Tuning a nanobody against an IstB-like protein

The target is an IstB-like ATP-binding domain-containing protein from Micromonospora. The site considered here is assembled from helices, a short stretch of strand and nearby loops, and it mixes hydrophobic, polar and charged side chains.

Target sequence: MDIRNNDLGDLAREVMARHGIDPTTVPPRPAFNLADHLTEQAEATLAMLLPPRFRKADADLPQVREWVRRYLANPADCPGLLLLGPVGTGKSHAAFGALRRVVLESARRCRRMTYTVTSHPDFNAAMRPQPDDQHLRALADFQTVDLLVFDDLGAGKSSDWTEDTLYRLIDTRWANQLPTIATTNLDAQTLRDVVDERVVSRLSTSMQIGLKGTDRRRGVDQ

Starting nanobody (VHH): QVQLVESGGGLVQAGGSLRLSCAASGFTFSSYDMHWYRQAPGKEREWVAAILAKDGSAHYADSVKGRFTISRDNAKNTVYLQMNSLKPEDTAVYYCNVVLITPSGVLRDYWGQGTQVTVSA

Every structure and every effect on binding described here comes from computation, with nothing measured in the lab. Residues are numbered sequentially along each chain, without an antibody numbering scheme. Each mutant is built on, and compared with, the parent sequence, meaning the best design up to that point.

The mutant p.Leu52Arg replaces a CDR2 leucine that has no consistent contact with the target. It underperforms in silico, and the complex can no longer be modelled with confidence. A long, charged side chain may be hard to accommodate here, but there are no reliable contacts to confirm that.

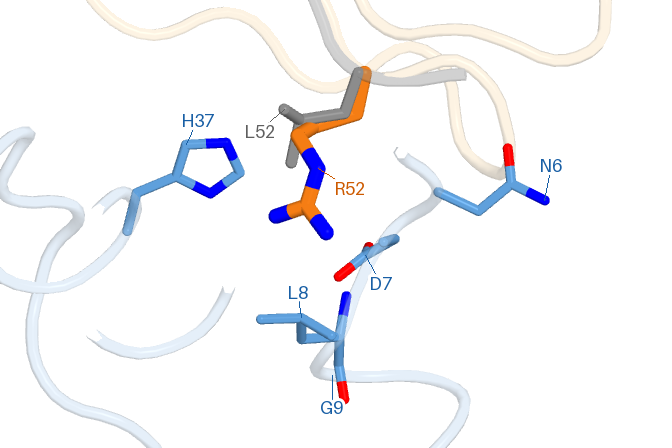
Close-up of p.Leu52Arg laid onto the parent pose, with the old side chain gray, the new one orange and target residues, including Asp7, Leu8 and His37, blue. Here and below, any dashes link polar atoms that lie close in one sampled model; the text follows the consensus of the predictions, so the two can differ.

In CDR3, p.Asp109Asn alters an aspartate that rests against target Arg112 and forms a salt bridge with it. The substitution is predicted to be severely damaging, leaving no dependable binding pose. Asparagine has nearly the same shape as aspartate, so the missing negative charge is the likely cause.

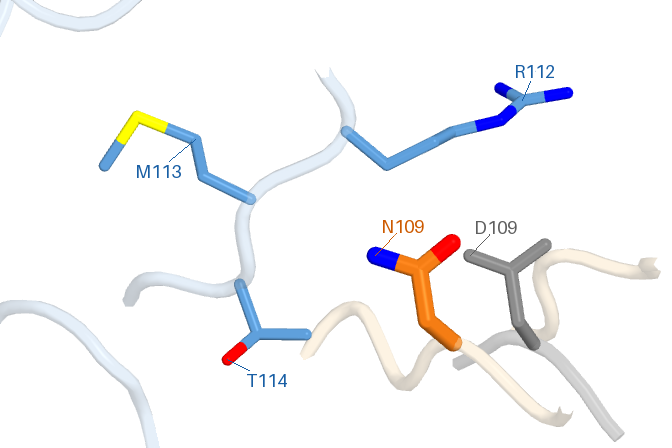
The p.Asp109Asn substitution beside target Arg112, Met113 and Thr114.

With p.Val99Ile, a CDR3 valine that only grazes target Gln41 and Arg112 grows by one carbon. This mutant scores about level with the parent sequence and is not kept. The pose shifts and the isoleucine leans on Arg112, but a little more hydrophobic contact apparently adds nothing useful.

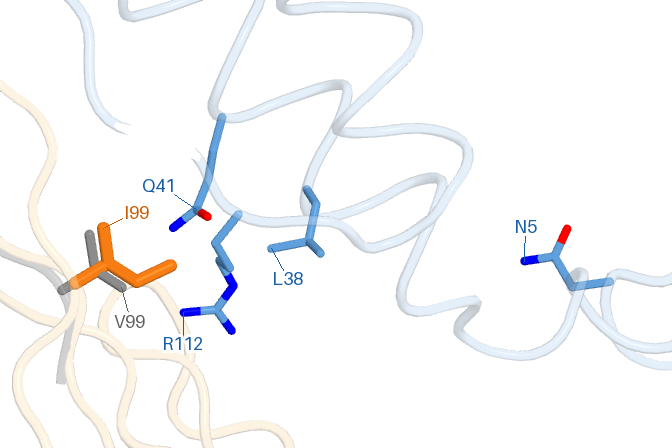
The p.Val99Ile substitution among target Asn5, Leu38, Gln41 and Arg112.

Over in CDR1, p.Thr28Ser trims a threonine with no regular partner on the target. It is predicted to be tolerated, with no real gain, so the parent sequence stands. Although the pose moves, serine finds no lasting contact either, as might be expected outside the interface.

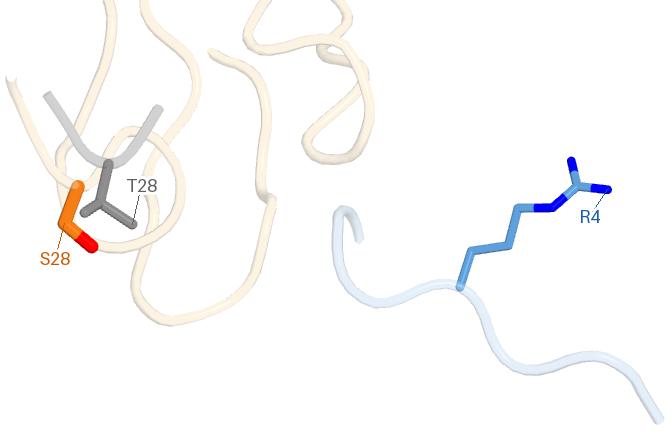
The p.Thr28Ser substitution with target Arg4.

The mutant p.Lys54Ser/p.Val106Thr/p.Asp109Tyr spans CDR2 and CDR3. Binder Lys54 sits near another positive charge, target Arg13. Binder Val106 nestles among target Thr114, Thr116, Asp141 and Val145, while Asp109 makes the salt bridge to target Arg112. The combination scores far below the parent sequence and yields no trustworthy pose. Losing the charge at 109 could be enough to explain this, but the three effects cannot be separated.

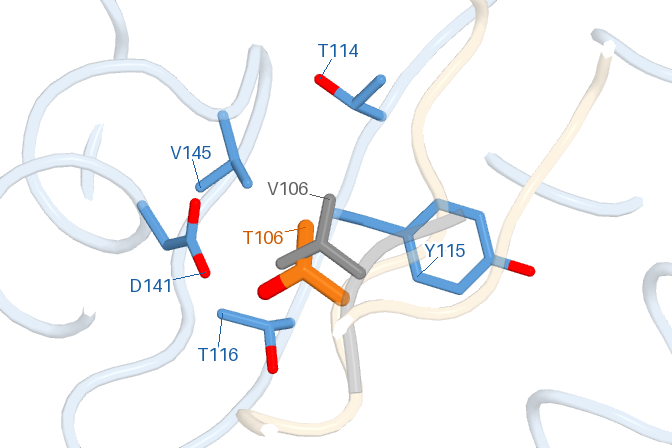
The p.Val106Thr part of the mutant, with target Thr114, Thr116, Asp141 and Val145.

On its own, p.Val106Ile enlarges that same valine between target Thr114, Thr116, Asp141 and Val145. It underperforms by a wide margin in silico, and the nanobody's placement becomes uncertain. Both residues are hydrophobic and beta-branched, which suggests there is simply no room for the extra carbon.

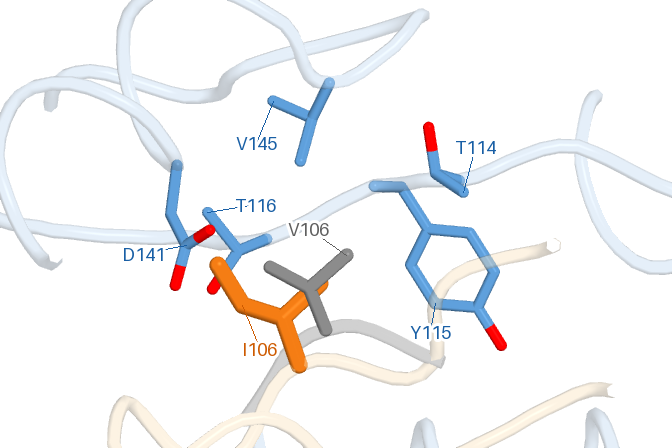
The p.Val106Ile substitution against target Thr114, Thr116, Asp141 and Val145.

The substitution p.Val99Gln puts a longer, polar side chain in place of the valine that brushes target Gln41 and Arg112. It is predicted to be strongly advantageous and joins the parent sequence. Gln99 lies against Arg112 and hydrogen bonds to the backbone of target Met113, which neither valine nor isoleucine can do with its side chain.

That bond may help settle the shifted pose that comes with it. Binder Asp33 and Asn97 gain hydrogen bonds to target Gln41 and Arg112, respectively, and binder Leu52 now meets target His37. These gains seem to outweigh the losses: binder Thr102 and Ser104 stop packing against target Asp141, and binder Arg108 gives up its hydrogen bond to target Thr144.

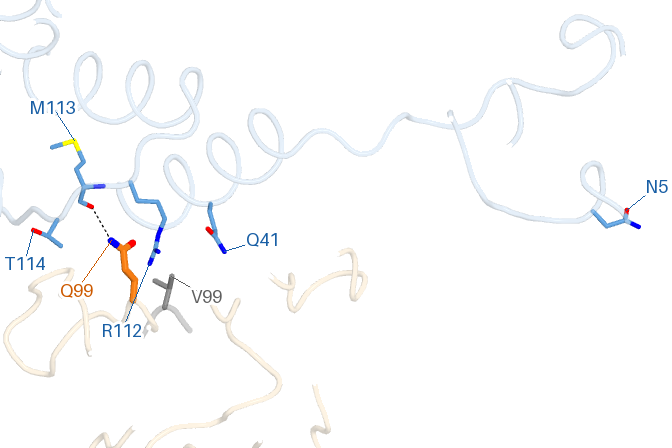
The p.Val99Gln substitution near target Gln41, Arg112 and Met113.

In this new pose, binder Val106 touches target Thr116, Asp141 and Phe142, and p.Val106Pro exchanges it for proline. The mutant falls far below the parent sequence in silico, with no credible pose. Proline constrains the backbone and lacks an amide hydrogen, so it may disturb the adjacent backbone pairing between binder Leu107 and target Tyr115.

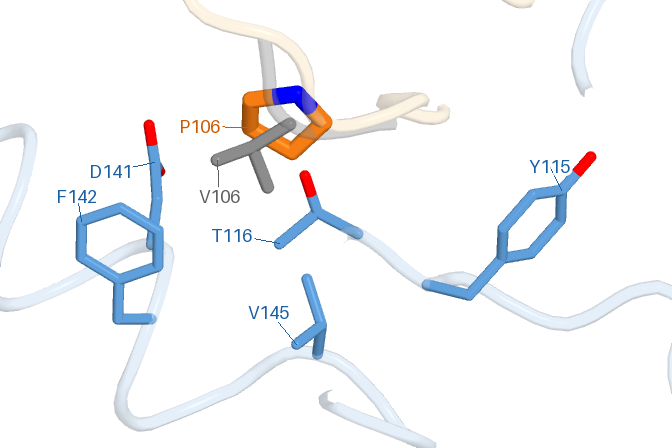
The p.Val106Pro substitution with target Tyr115, Thr116, Asp141 and Phe142.

Further along CDR3, p.Arg108Tyr replaces an arginine that forms a salt bridge with target Asp141. The change is predicted to be damaging. The pose shifts and the tyrosine hydrogen bonds to target Thr144, but this neutral contact probably cannot make up for the lost charge pair.

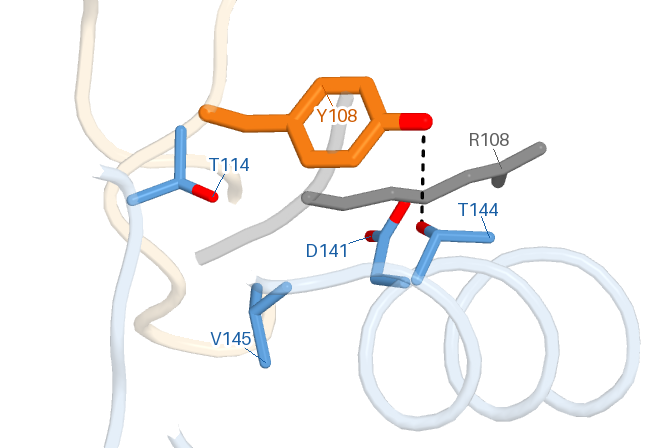
The p.Arg108Tyr substitution facing target Asp141 and Thr144.

The mutant p.Leu107Met changes a CDR3 leucine that sits against target Thr45 and Tyr115 and shares a backbone hydrogen bond with the latter. It outperforms the parent sequence in silico and is carried forward. Methionine keeps the same contacts, so they alone do not explain the gain. Its flexible, unbranched chain may let other residues settle: binder Trp47 picks up packing with target Phe32, and binder Gln99 and Arg108 hydrogen bond to target Arg112 and Thr144, respectively. Meanwhile, binder Val106 loses touch with target Phe142, as does binder Asp109 with target Thr114.

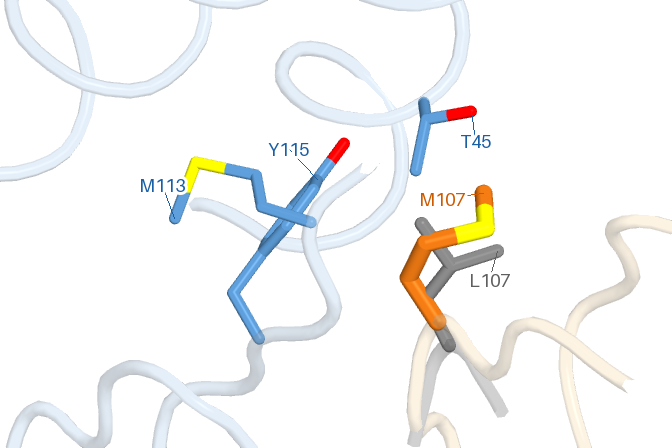
The p.Leu107Met substitution beside target Thr45, Met113 and Tyr115.

Now p.Val106Thr appears alone, at a valine that currently contacts target Thr116 and Asp141. It scores above the parent sequence and is retained. Threonine preserves both contacts and adds a hydrogen bond to Thr116, while binder Thr102 and Ser104 gain packing against target Asp141 and Phe142, respectively. The likely advantage is a hydroxyl on a valine-sized frame, without isoleucine's bulk or proline's constraint. This hints that threonine was not the problem in the earlier triple mutant, although the background differs.

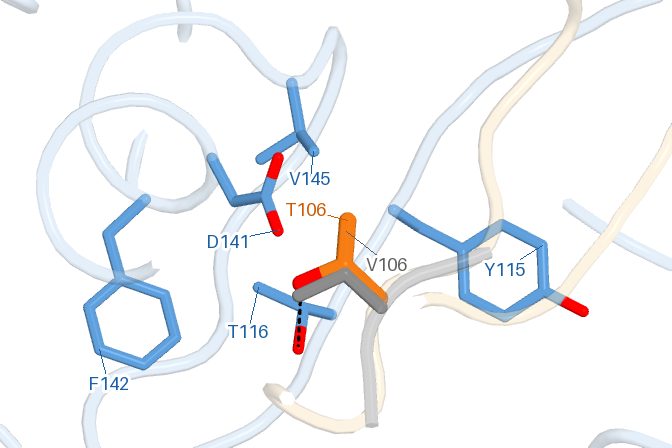
The p.Val106Thr substitution among target Thr116, Asp141, Phe142 and Val145.

Three CDR3 positions change in p.Asn97Tyr/p.Gln99Asn/p.Leu100Phe. Asn97 and Gln99 both hydrogen bond to target Arg112, Gln99 also lies against it, and Leu100 has no stable target contact. The set is predicted to be advantageous, and all three enter the parent sequence.

Tyr97 now supplies both a hydrogen bond and packing to Arg112, while the shorter Asn99 hardly reaches it and Phe100 remains without a steady partner. Binder Arg108 and Asp109 gain packing with target Asp141 and Thr114, and the packing just acquired by Thr102 and Ser104 disappears. Aromatic rings often pair well with arginine, so position 97 may be taking over from 99, but no single substitution can be credited.

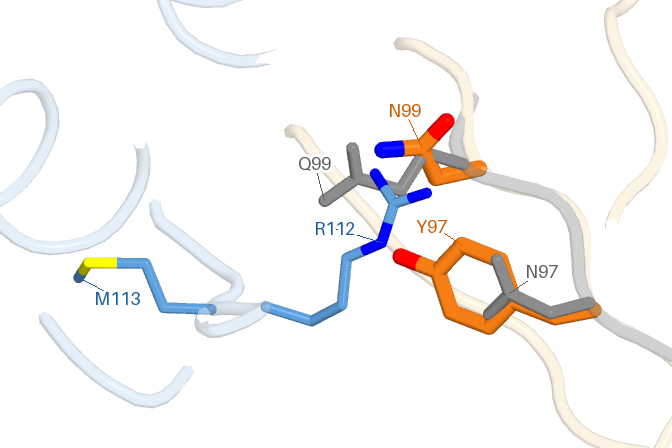
The p.Asn97Tyr/p.Gln99Asn substitutions with target Arg112 and Met113.

By this stage binder Asp109 rests on target Thr114, without its original salt bridge, and p.Asp109Trp swaps it for a large aromatic residue. The mutant heavily underperforms in silico and cannot be placed reliably on the target. Crowding may contribute, but every replacement tried here also removes a negative charge, which may still matter near target Arg112.

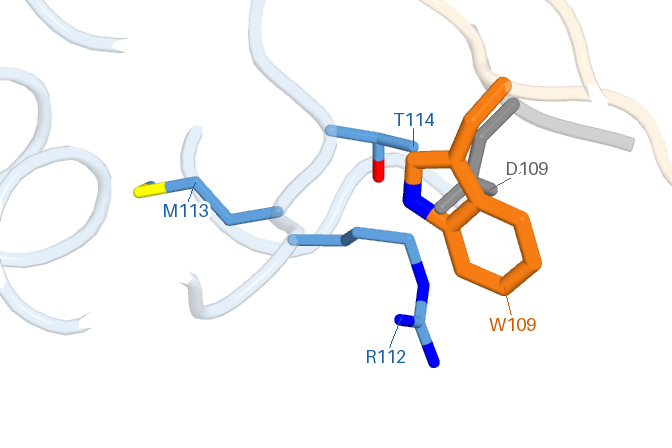
The p.Asp109Trp substitution next to target Arg112, Met113 and Thr114.

Back in CDR2, p.Ala58Thr modifies an alanine that makes no persistent target contact. The prediction is essentially neutral, and alanine stays. Threonine does not engage the target either, which probably accounts for the lack of effect.

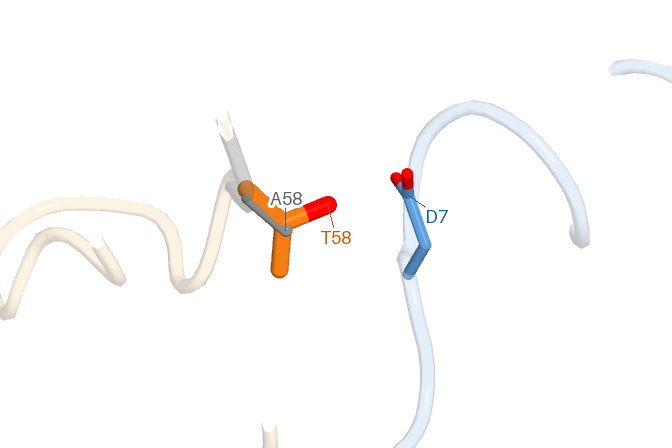
The p.Ala58Thr substitution with target Asp7, the parent binder laid onto the new pose.

The substitution p.Ile101Asn puts a polar amide where a CDR3 isoleucine presses against target Thr45 and Met48. It scores below the parent sequence. Asparagine still touches Met48 and even hydrogen bonds to Thr45, but binder Thr102 and Ser104 lose their hydrogen bonds to target Asp141, and Ser104 parts from target Ala138. The hydrophobic isoleucine seems to help position the stretch of loop that follows it.

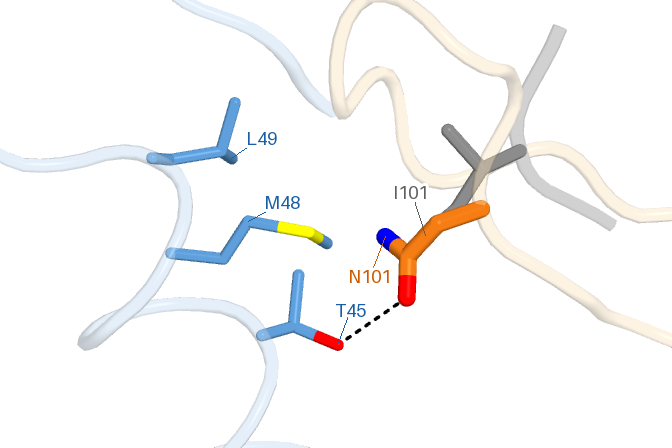
The p.Ile101Asn substitution against target Thr45, Met48 and Leu49.

The mutant p.Tyr97Ser/p.Ile101Leu/p.Gly105Ile changes the tyrosine that holds target Arg112, the isoleucine on target Thr45 and Met48, and a CDR3 glycine whose backbone hydrogen bonds to target Thr116. Together they are predicted to be highly damaging, and none is kept.

Ser97 retains the hydrogen bond to Arg112 but not the packing, Leu101 keeps both partners, and Ile105 holds the backbone bond while reaching target Leu49. Binder Tyr37 and Asn99 gain packing against Arg112, yet binder His35 and Tyr37 lose their hydrogen bonds to it, as Thr102 does with target Asp141. A disrupted polar network is a plausible cause, though it cannot be pinned on one substitution.

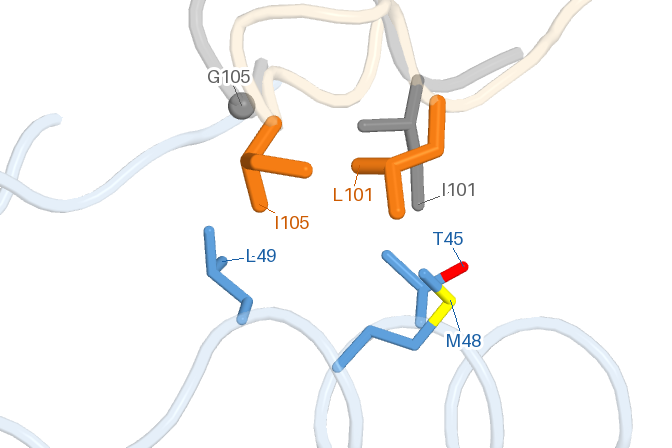
The p.Ile101Leu/p.Gly105Ile substitutions with target Thr45, Met48 and Leu49.

The best design overall carries p.Asn97Tyr/p.Val99Asn/p.Leu100Phe/p.Val106Thr/p.Leu107Met, all in CDR3. It scores far above the starting nanobody in silico, and its interface is predicted with confidence.

Final sequence: QVQLVESGGGLVQAGGSLRLSCAASGFTFSSYDMHWYRQAPGKEREWVAAILAKDGSAHYADSVKGRFTISRDNAKNTVYLQMNSLKPEDTAVYYCYVNFITPSGTMRDYWGQGTQVTVSA

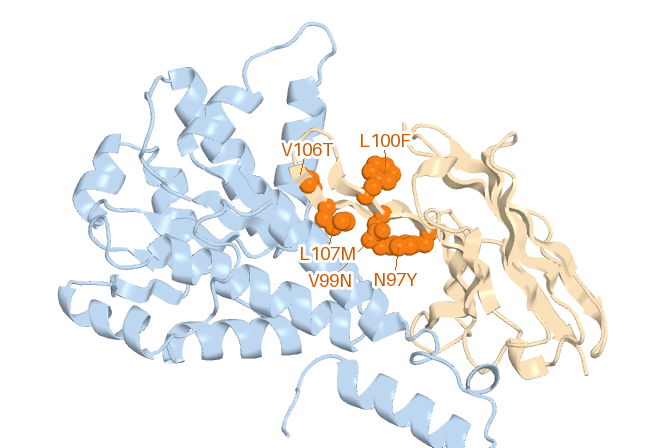
The whole final complex, with the target pale blue, the binder pale orange and side chains that differ from the start as orange spheres.

For this target, the predictions favor a binder that engages two charged residues, Arg112 and Asp141. Target Arg112 takes hydrogen bonds from binder His35, Tyr37 and Tyr97, and seems to suit a neighbor that offers both packing and polar contact, such as Gln99 or Tyr97. Target Asp141 pairs with the small hydroxyl-bearing binder residues Thr102 and Ser104 and with a positive charge at 108. Between them, binder residues 105 to 107 follow the target strand at Tyr115 and Thr116, with backbone bonds from Gly105 and Met107 and a compact threonine at 106.

Around that core, the models favor hydrophobic side chains at binder positions 101 and 107, covering target Thr45, Met48 and Tyr115. Binder Trp47 and His59 meet the target's Phe32 patch, Leu52 rests on target His37, and Asp33 hydrogen bonds to target His37 and Gln41. The changes to avoid, according to the predictions, are replacing binder Asp109, placing isoleucine or proline at 106, trading the charge at 108 for a neutral contact, making 101 polar and putting arginine at 52.